Nanobody design against a DUF2384 domain-containing protein

The target is a DUF2384 domain-containing protein from Bacteroidota.

Target sequence: MADGLIQEIRDKWLQIIAFVEERFDKKPDLNAILFLIGVRELGELRDTPFSKEEKVHLMHIATCKILSYSGYYEHVGSDQNGWPAWENIIPLPNLGYLEQENLMRQHIVEYFEYEEIIQFH

Starting nanobody, numbered sequentially along the chain: QVQLVESGGGLVQAGGSLRLSCAASGFKSSSYGMAWFRRAPGKEREFVAYILLIYGITEYTDSVKGRFTISRDHAKNTVSLQMNSLRPEDTAVYYCAKIERGKGGSYSYWGQGTRVTVSA

Co-folded model of the target and the binder:
Amino acid sequence: MADGLIQEIRDKWLQIIAFVEERFDKKPDLNAILFLIGVRELGELRDTPFSKEEKVHLMHIATCKILSYSGYYEHVGSDQNGWPAWENIIPLPNLGYLEQENLMRQHIVEYFEYEEIIQFH
Amino acid sequence: QVQLVESGGGLVQAGGSLRLSCAASGFKSSSYGMAWFRRAPGKEREFVAYILLIYGITEYTDSVKGRFTISRDHAKNTVSLQMNSLRPEDTAVYYCAKIERGKGGSYSYWGQGTRVTVSA
Repeated sequence: MADGLIQEIRDKWLQIIAFVEERFDKKPDLNAILFLIGVRELGELRDTPFSKEEKVHLMHIATCKILSYSGYYEHVGSDQNGWPAWENIIPLPNLGYLEQENLMRQHIVEYFEYEEIIQFH
Repeated sequence: QVQLVESGGGLVQAGGSLRLSCAASGFKSSSYGMAWFRRAPGKEREFVAYILLIYGITEYTDSVKGRFTISRDHAKNTVSLQMNSLRPEDTAVYYCAKIERGKGGSYSYWGQGTRVTVSA
């Protein structure tokens, strides 16, 4: 039940890590995965690198997108630069380190699964 | 067919208690969040309480912390809001809402609402 779901999420998380590592030749941390999700959500072709401020913004966009699956955020359109804009609807929980990491991993797994980025086994 | 049905509203004096219930039916398996919102006369709908079902994580708007408790009965597929120490400013129509996965962060399903009136 809950234990089986937690193990399923862990197994899928490891598949995501392996997928990203294969494509980018290094093991990603959480922020790297959020950045990649943010770039995908932006959908913009870029010839130039993102600035530090833009990278932080992309990670925020990713966080909003994945937490929207549980109702924490709603998409409200685009900002003045055409980037996705989000509104916080539910206060984010004040979790301990492990619970926070598990929440983020669960939502990232749901993103990869729902968006059909990889075939989980 | 997906339905959310609220019950338990009514008239109560300040300092009293009410318990709202939200019965959910027609949903597929769900580990998603459920929330209570309220709309007072002349105001926009506001968040009240939330539960993330799989982990039991709860959140509350500041004005109800310590007075309201959200809980779930998994066997009956219901979510309840226990409201204690009620104040006249808690007067509103209370709605339960649920997100279905893949809807881009909108609360997609809403009940009809149940009216709570708190008299001074």

Every structure described here, and every gain, loss or tie, is a computed estimate and not a measurement.

Round 1 makes G102N in CDR3 of the starting nanobody, the first baseline, which has no reliable placement on the target. The edit is flagged as a possible no-op for predicted affinity. The new Asn102 only grazes target Tyr114 and is not kept.

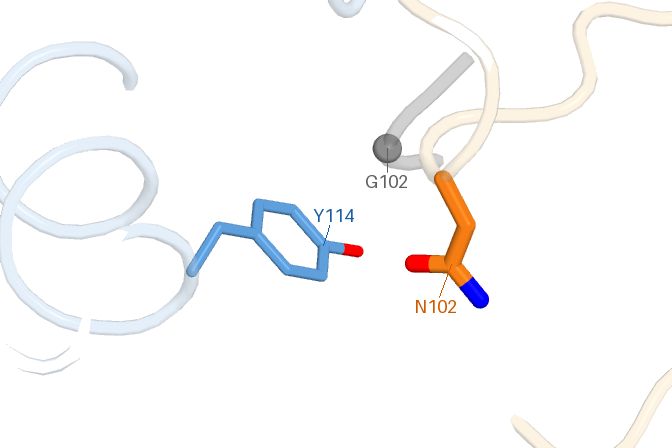
G102N near target Tyr114, with the old side chain gray, the new one orange and target residues blue. Dashes in these pictures mark polar contacts in a single prediction; only those that persist from model to model count as bonds in the text.

Round 2 tries I54S+K103R, in CDR2 and CDR3, where neither old residue has contacts that can be assigned. Predicted affinity rises, and this becomes the baseline. Binder Ser54 brushes target Gln106, while binder Arg103 makes no lasting contact. These sparse contacts do not explain the gain, and neither edit can be credited alone.

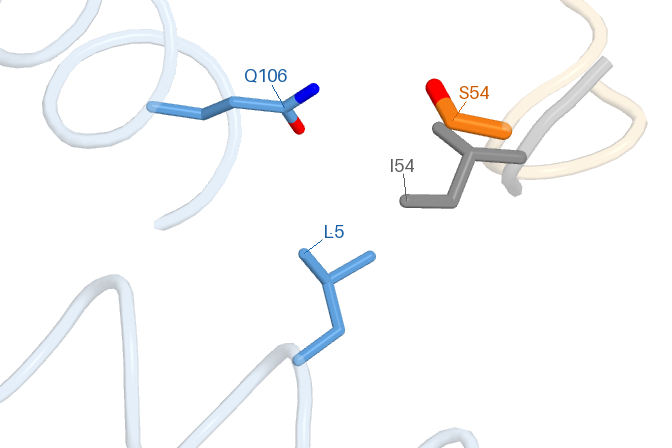
I54S with target Leu5 and Gln106.

Round 3 makes Y55L+I99L+E100G. Binder Tyr55 rests against target Leu103 and Gln106, hydrogen-bonding to the latter; binder Ile99 meets target Gly71; binder Glu100 has no steady partner. The variant is predicted to perform far better and becomes the baseline.

Binder Leu55 keeps both neighbours without the hydrogen bond, binder Leu99 adds target Ile90, and binder Gly100 skims target Ser68 through Gly71. Binder Tyr32 and Glu59 lose target Glu110 and Ile90, respectively. Better nonpolar fit and a closer CDR3 approach may outweigh those losses, though the edits' shares are unknown.

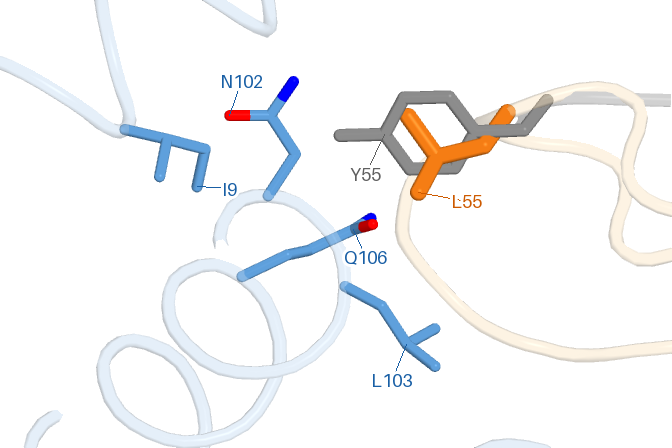
Y55L with target Ile9, Asn102, Leu103 and Gln106.

Round 4 makes S31L in CDR1, where the serine lies against target Gln106 and hydrogen-bonds to target Glu110. The modelled grip is tighter, and the edit joins the baseline. The leucine covers target Gln106, His107 and Glu110, while binder Arg101 gains a backbone-to-backbone hydrogen bond with target Tyr69 and contact with target Tyr114. Broader packing along this helix seems worth more than the serine's hydrogen bond.

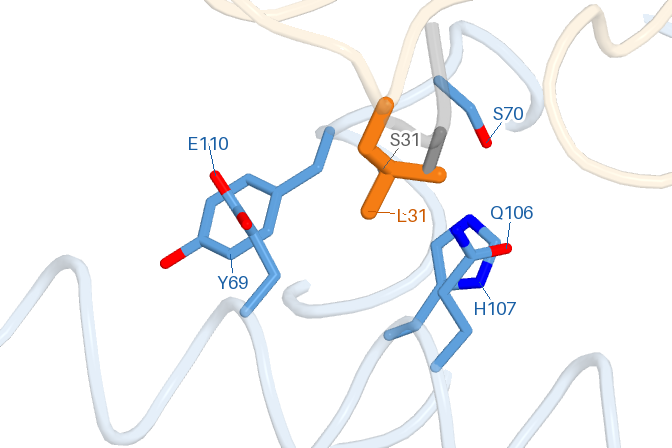
S31L with target Gln106, His107 and Glu110.

Round 5 tries S54M, replacing a serine that now hydrogen-bonds to target Gln106. The prediction flags a large affinity loss, so the baseline stands. Methionine reaches target Leu5 and Ile9 but gives up that bond. Binder Leu55 loses target Asn102, binder Glu59 loses target Pro93, and the backbone bond to target Tyr69 disappears, suggesting that bulk here disturbs the wider interface.

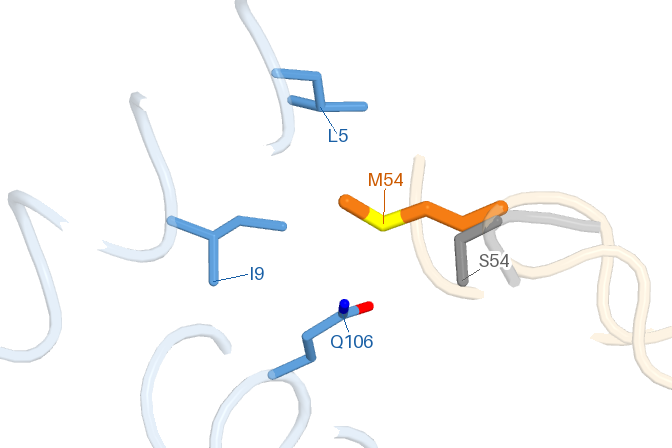
S54M with target Leu5, Ile9 and Gln106.

Round 6 tries S54V+R101K. Binder Ser54 bonds to target Gln106, and binder Arg101 holds target Tyr69 and Tyr114. Computed affinity falls steeply, and both edits are dropped. Valine trades the hydrogen bond for contact with target Leu5. Lysine preserves the arginine's contacts but puts its positive charge near target Lys65. Either change could contribute.

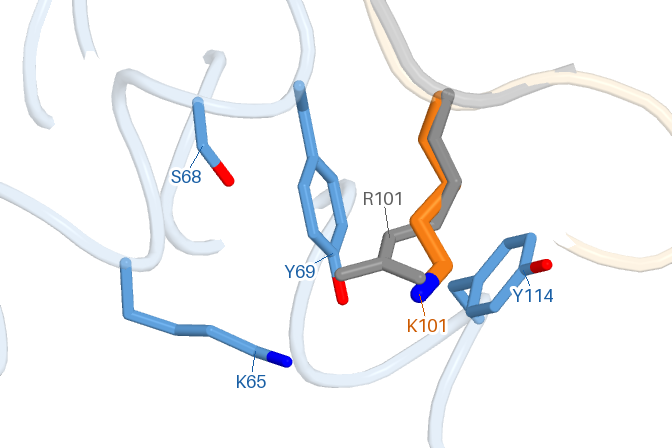
R101K with target Lys65, Tyr69 and Tyr114.

Round 7 makes I57G+L99V. Binder Ile57 sits against target Pro93 and Leu95, and binder Leu99 against target Gly71 and Ile90. The variant is predicted to perform far worse and is set aside. Glycine holds nothing steadily, and valine retains only target Gly71. The nanobody shifts, gaining some contacts but losing its backbone bond to target Tyr69. The deleted hydrophobic packing probably helps keep it seated.

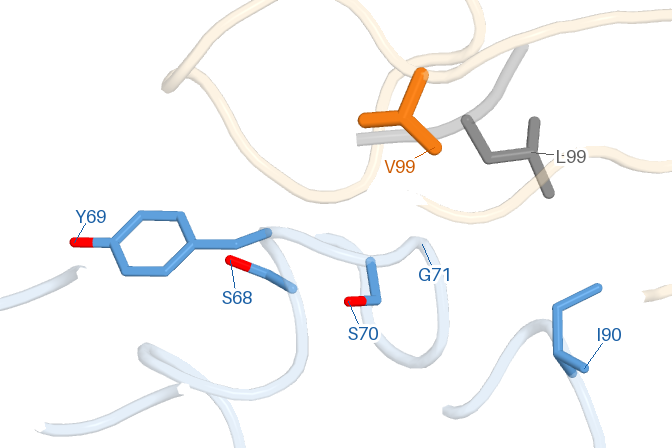
L99V with target Ser68 through Gly71 and Ile90.

Round 8 tries L31Y+Y32W+G100S. Binder Leu31 covers target Gln106, His107 and Glu110, while binder Tyr32 and Gly100 lightly touch the stretch around target Tyr69 and Ser70. The expected grip is far looser, and the baseline stays. The variant has no dependable placement; enlarging three residues at once may crowd the interface.

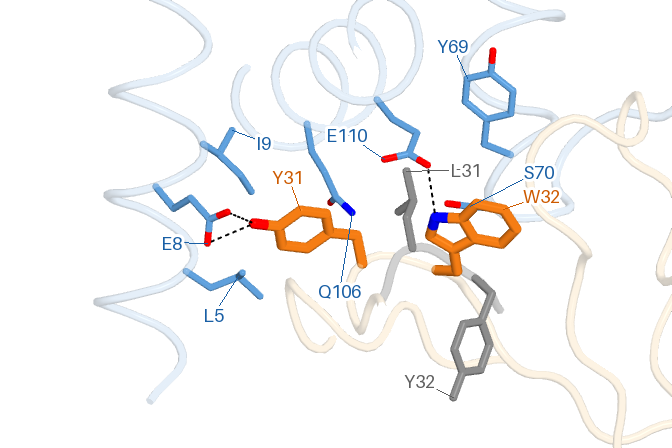
L31Y+Y32W with target Tyr69, Ser70, Gln106 and Glu110.

Round 9 makes G33R at a CDR1 glycine that grazes target Ser70. It is flagged for a large predicted affinity loss and discarded. No clear binding arrangement remains, plausibly because this spot has no room for a long, charged side chain.

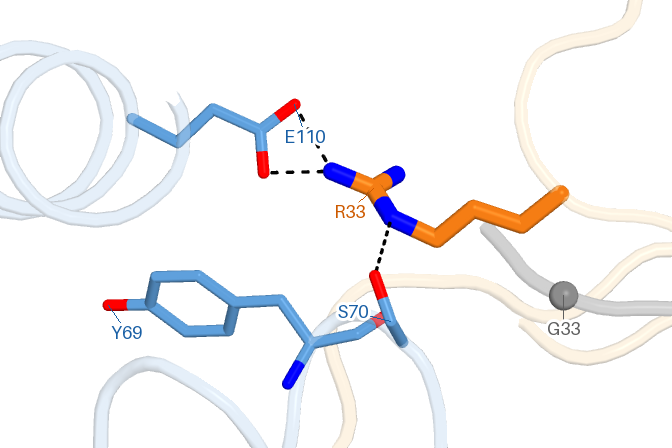
G33R with target Tyr69, Ser70 and Glu110.

Round 10 tries L31Y+S54L+G100F. Binder Leu31 and Ser54 engage the helix around target Gln106, and binder Gly100 skims target Ser68 through Gly71. Predicted affinity falls sharply, and nothing carries forward. The nanobody cannot be placed with confidence. Added bulk is again a possible cause, but no single edit is isolated.

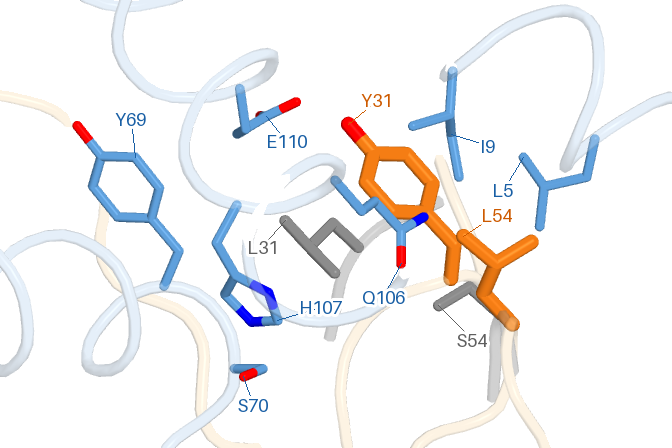
L31Y+S54L laid onto the baseline's pose, with target Leu5, Ile9, Gln106, His107 and Glu110.

Round 11 makes L52V in CDR2, where leucine lightly touches target Ser70, Tyr72, Leu103 and His107. The variant performs far worse in the prediction and is dropped. It has no well-defined position on the target. Those light contacts hardly explain so large an effect; leucine may fill a hollow or support the loop in a way the shorter valine cannot.

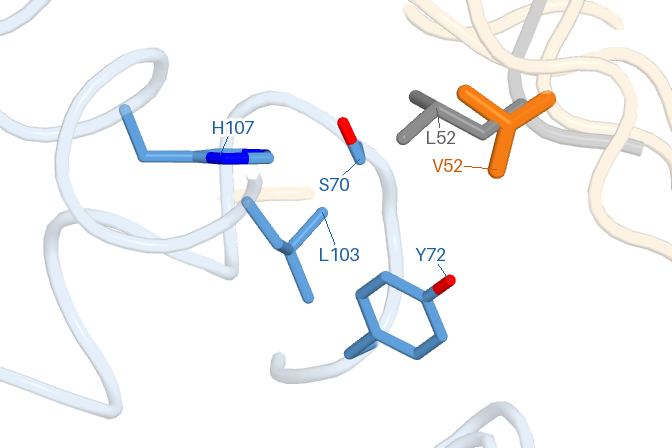
L52V with target Ser70, Tyr72, Leu103 and His107.

Round 12 tries S54Y+L99K+R101Y. The serine bonds to target Gln106, the leucine meets target Gly71 and Ile90, and the arginine holds target Tyr69 and Tyr114. The computed grip is far looser, leaving the baseline unchanged. No trustworthy complex emerges. Charge on a nonpolar patch and two new aromatic rings are all plausible liabilities.

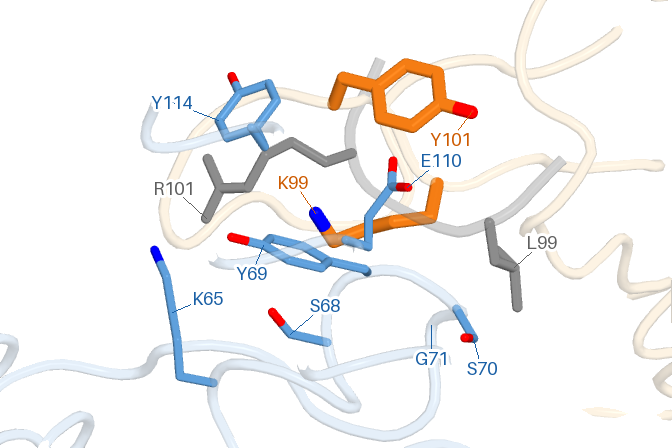
L99K+R101Y with target Tyr69, Gly71 and Tyr114.

Round 13 makes L31F, replacing the leucine on target Gln106, His107 and Glu110. The prediction flags little change in affinity, so leucine stays. Phenylalanine keeps those partners and adds target Tyr69 and Ser70. The site appears to accept a larger hydrophobic group without rewarding it.

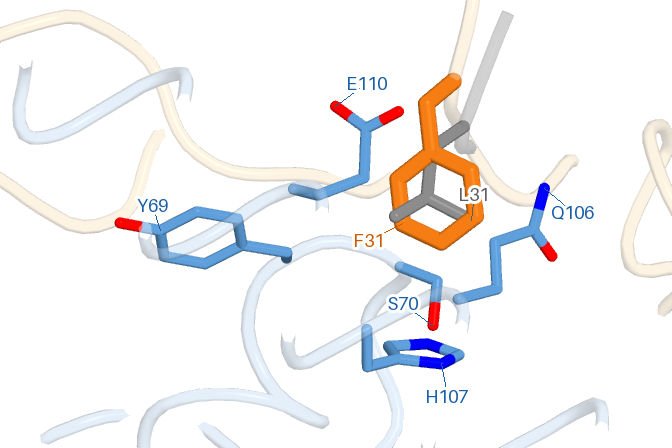
L31F with target Tyr69, Ser70, Gln106, His107 and Glu110.

Round 14 tries R101K+G102T. Binder Arg101 engages target Tyr69 and Tyr114, while binder Gly102 has no regular partner. Modelled affinity falls, and the pair is dropped. Lysine moves its backbone bond to target Ser68, loses target Tyr114 and again approaches target Lys65; threonine only brushes target Tyr114. Charge repulsion or the loss of a flexible glycine may be responsible.

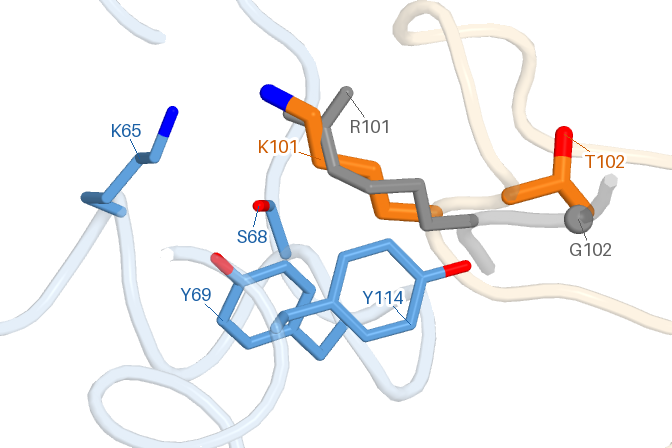
R101K+G102T with target Lys65, Ser68, Tyr69 and Tyr114.

Round 15 makes L31T at the leucine covering target Gln106, His107 and Glu110. The variant is predicted to perform worse and is not kept. Threonine touches the same residues, so the partners alone do not explain the drop. Its smaller, more polar surface probably packs less well than leucine or phenylalanine.

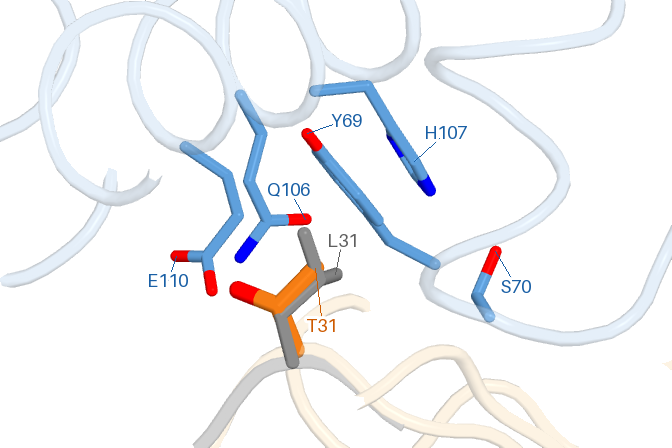
L31T with target Gln106, His107 and Glu110.

Round 16 tries L31I+S54T+I57L. Binder Leu31 and Ser54 meet the helix around target Gln106, and binder Ile57 spans target Pro93 and Leu95. The predicted grip is much looser, and the baseline holds. Binder Ile31 keeps the same partners, binder Thr54 swaps the hydrogen bond for contact with target Leu5, and binder Leu57 loses target Pro93. Side-chain shape seems to matter even when chemistry is conserved.

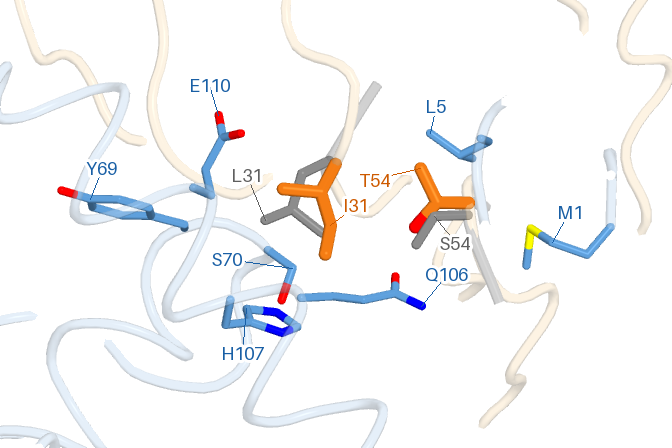
L31I+S54T with target Leu5, Gln106, His107 and Glu110.

Round 17 makes S108A at a CDR3 serine with no steady target contact. It is flagged for a large loss of predicted affinity and dropped. Alanine has no partner either, so contacts offer no explanation. The serine may help shape the loop.

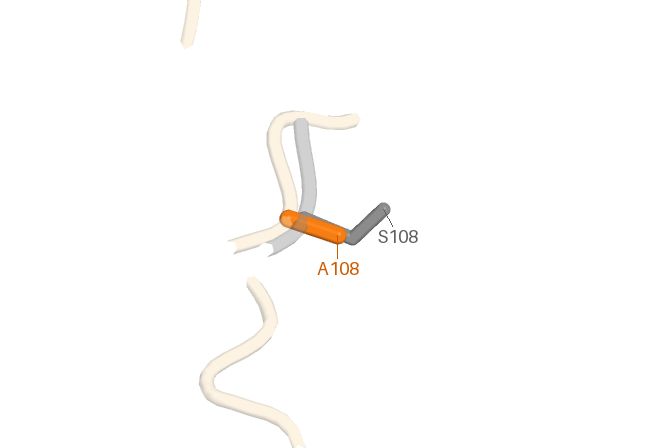
S108A, with no target residue close enough to draw.

Round 18 tries S54T alone, replacing the serine bonded to target Gln106. Computed affinity falls far below the baseline, and serine stays. Threonine keeps the bond and presses against target Leu5 and Gln106, but binder Arg101 loses its backbone bond to target Tyr69. This suggests that size matters here as well as hydrogen bonding: even one extra methyl group seems too much.

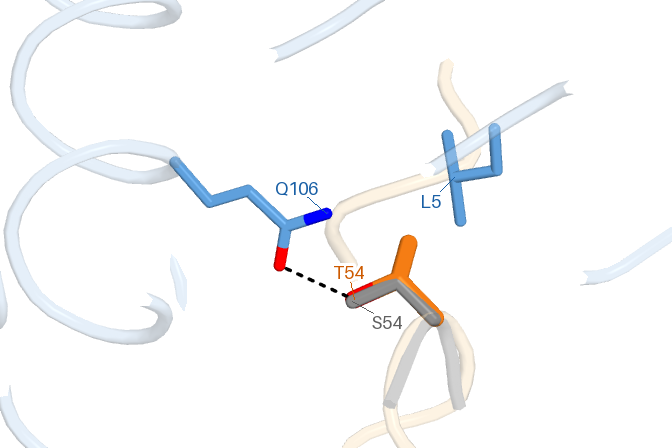
S54T with target Leu5 and Gln106.

The best design is the round 4 baseline, S31L+I54S+Y55L+I99L+E100G+K103R. It is predicted to bind far better than the start, with a confidently modelled interface.

Final sequence: QVQLVESGGGLVQAGGSLRLSCAASGFKSSLYGMAWFRRAPGKEREFVAYILLSLGITEYTDSVKGRFTISRDHAKNTVSLQMNSLRPEDTAVYYCAKLGRGRGGSYSYWGQGTRVTVSA

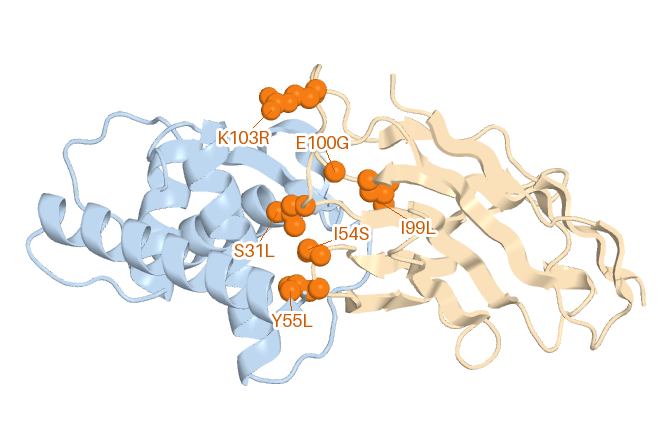
The whole final complex, with the target pale blue, the binder pale orange and side chains that differ from the start as orange spheres.

The predictions favor hydrophobic cover on two parts of this target. On the helix running from target Asn102 to Glu110, they favor leucine or phenylalanine at binder position 31 and leucine at 55, with a small serine at 54 bonding to target Gln106. On the target's loops, binder Ile57 covers Pro93 and Leu95, binder Leu99 covers Gly71 and Ile90, binder Phe47 meets Ile90 and Pro91, and binder Glu59 lies along Pro91 and Pro93. Between these regions, binder Tyr50 hydrogen-bonds to the backbone of target Ser70 and rests on target Tyr72 and Ile90, while binder Arg101 pairs backbones with target Tyr69 and reaches target Tyr114. Binder positions 47, 50 and 59 are untested, and the preferences at 55, 57, 99, 100 and 101 rest on combined edits.

The predictions also favor keeping binder Gly33, Leu52 and Ser108, and probably Gly100, although they touch the target little or not at all. They disfavor every larger residue tried at binder position 54 and small polar residues at 31, and, less certainly, shorter side chains at 57 and 99 or a lysine at 101 beside target Lys65.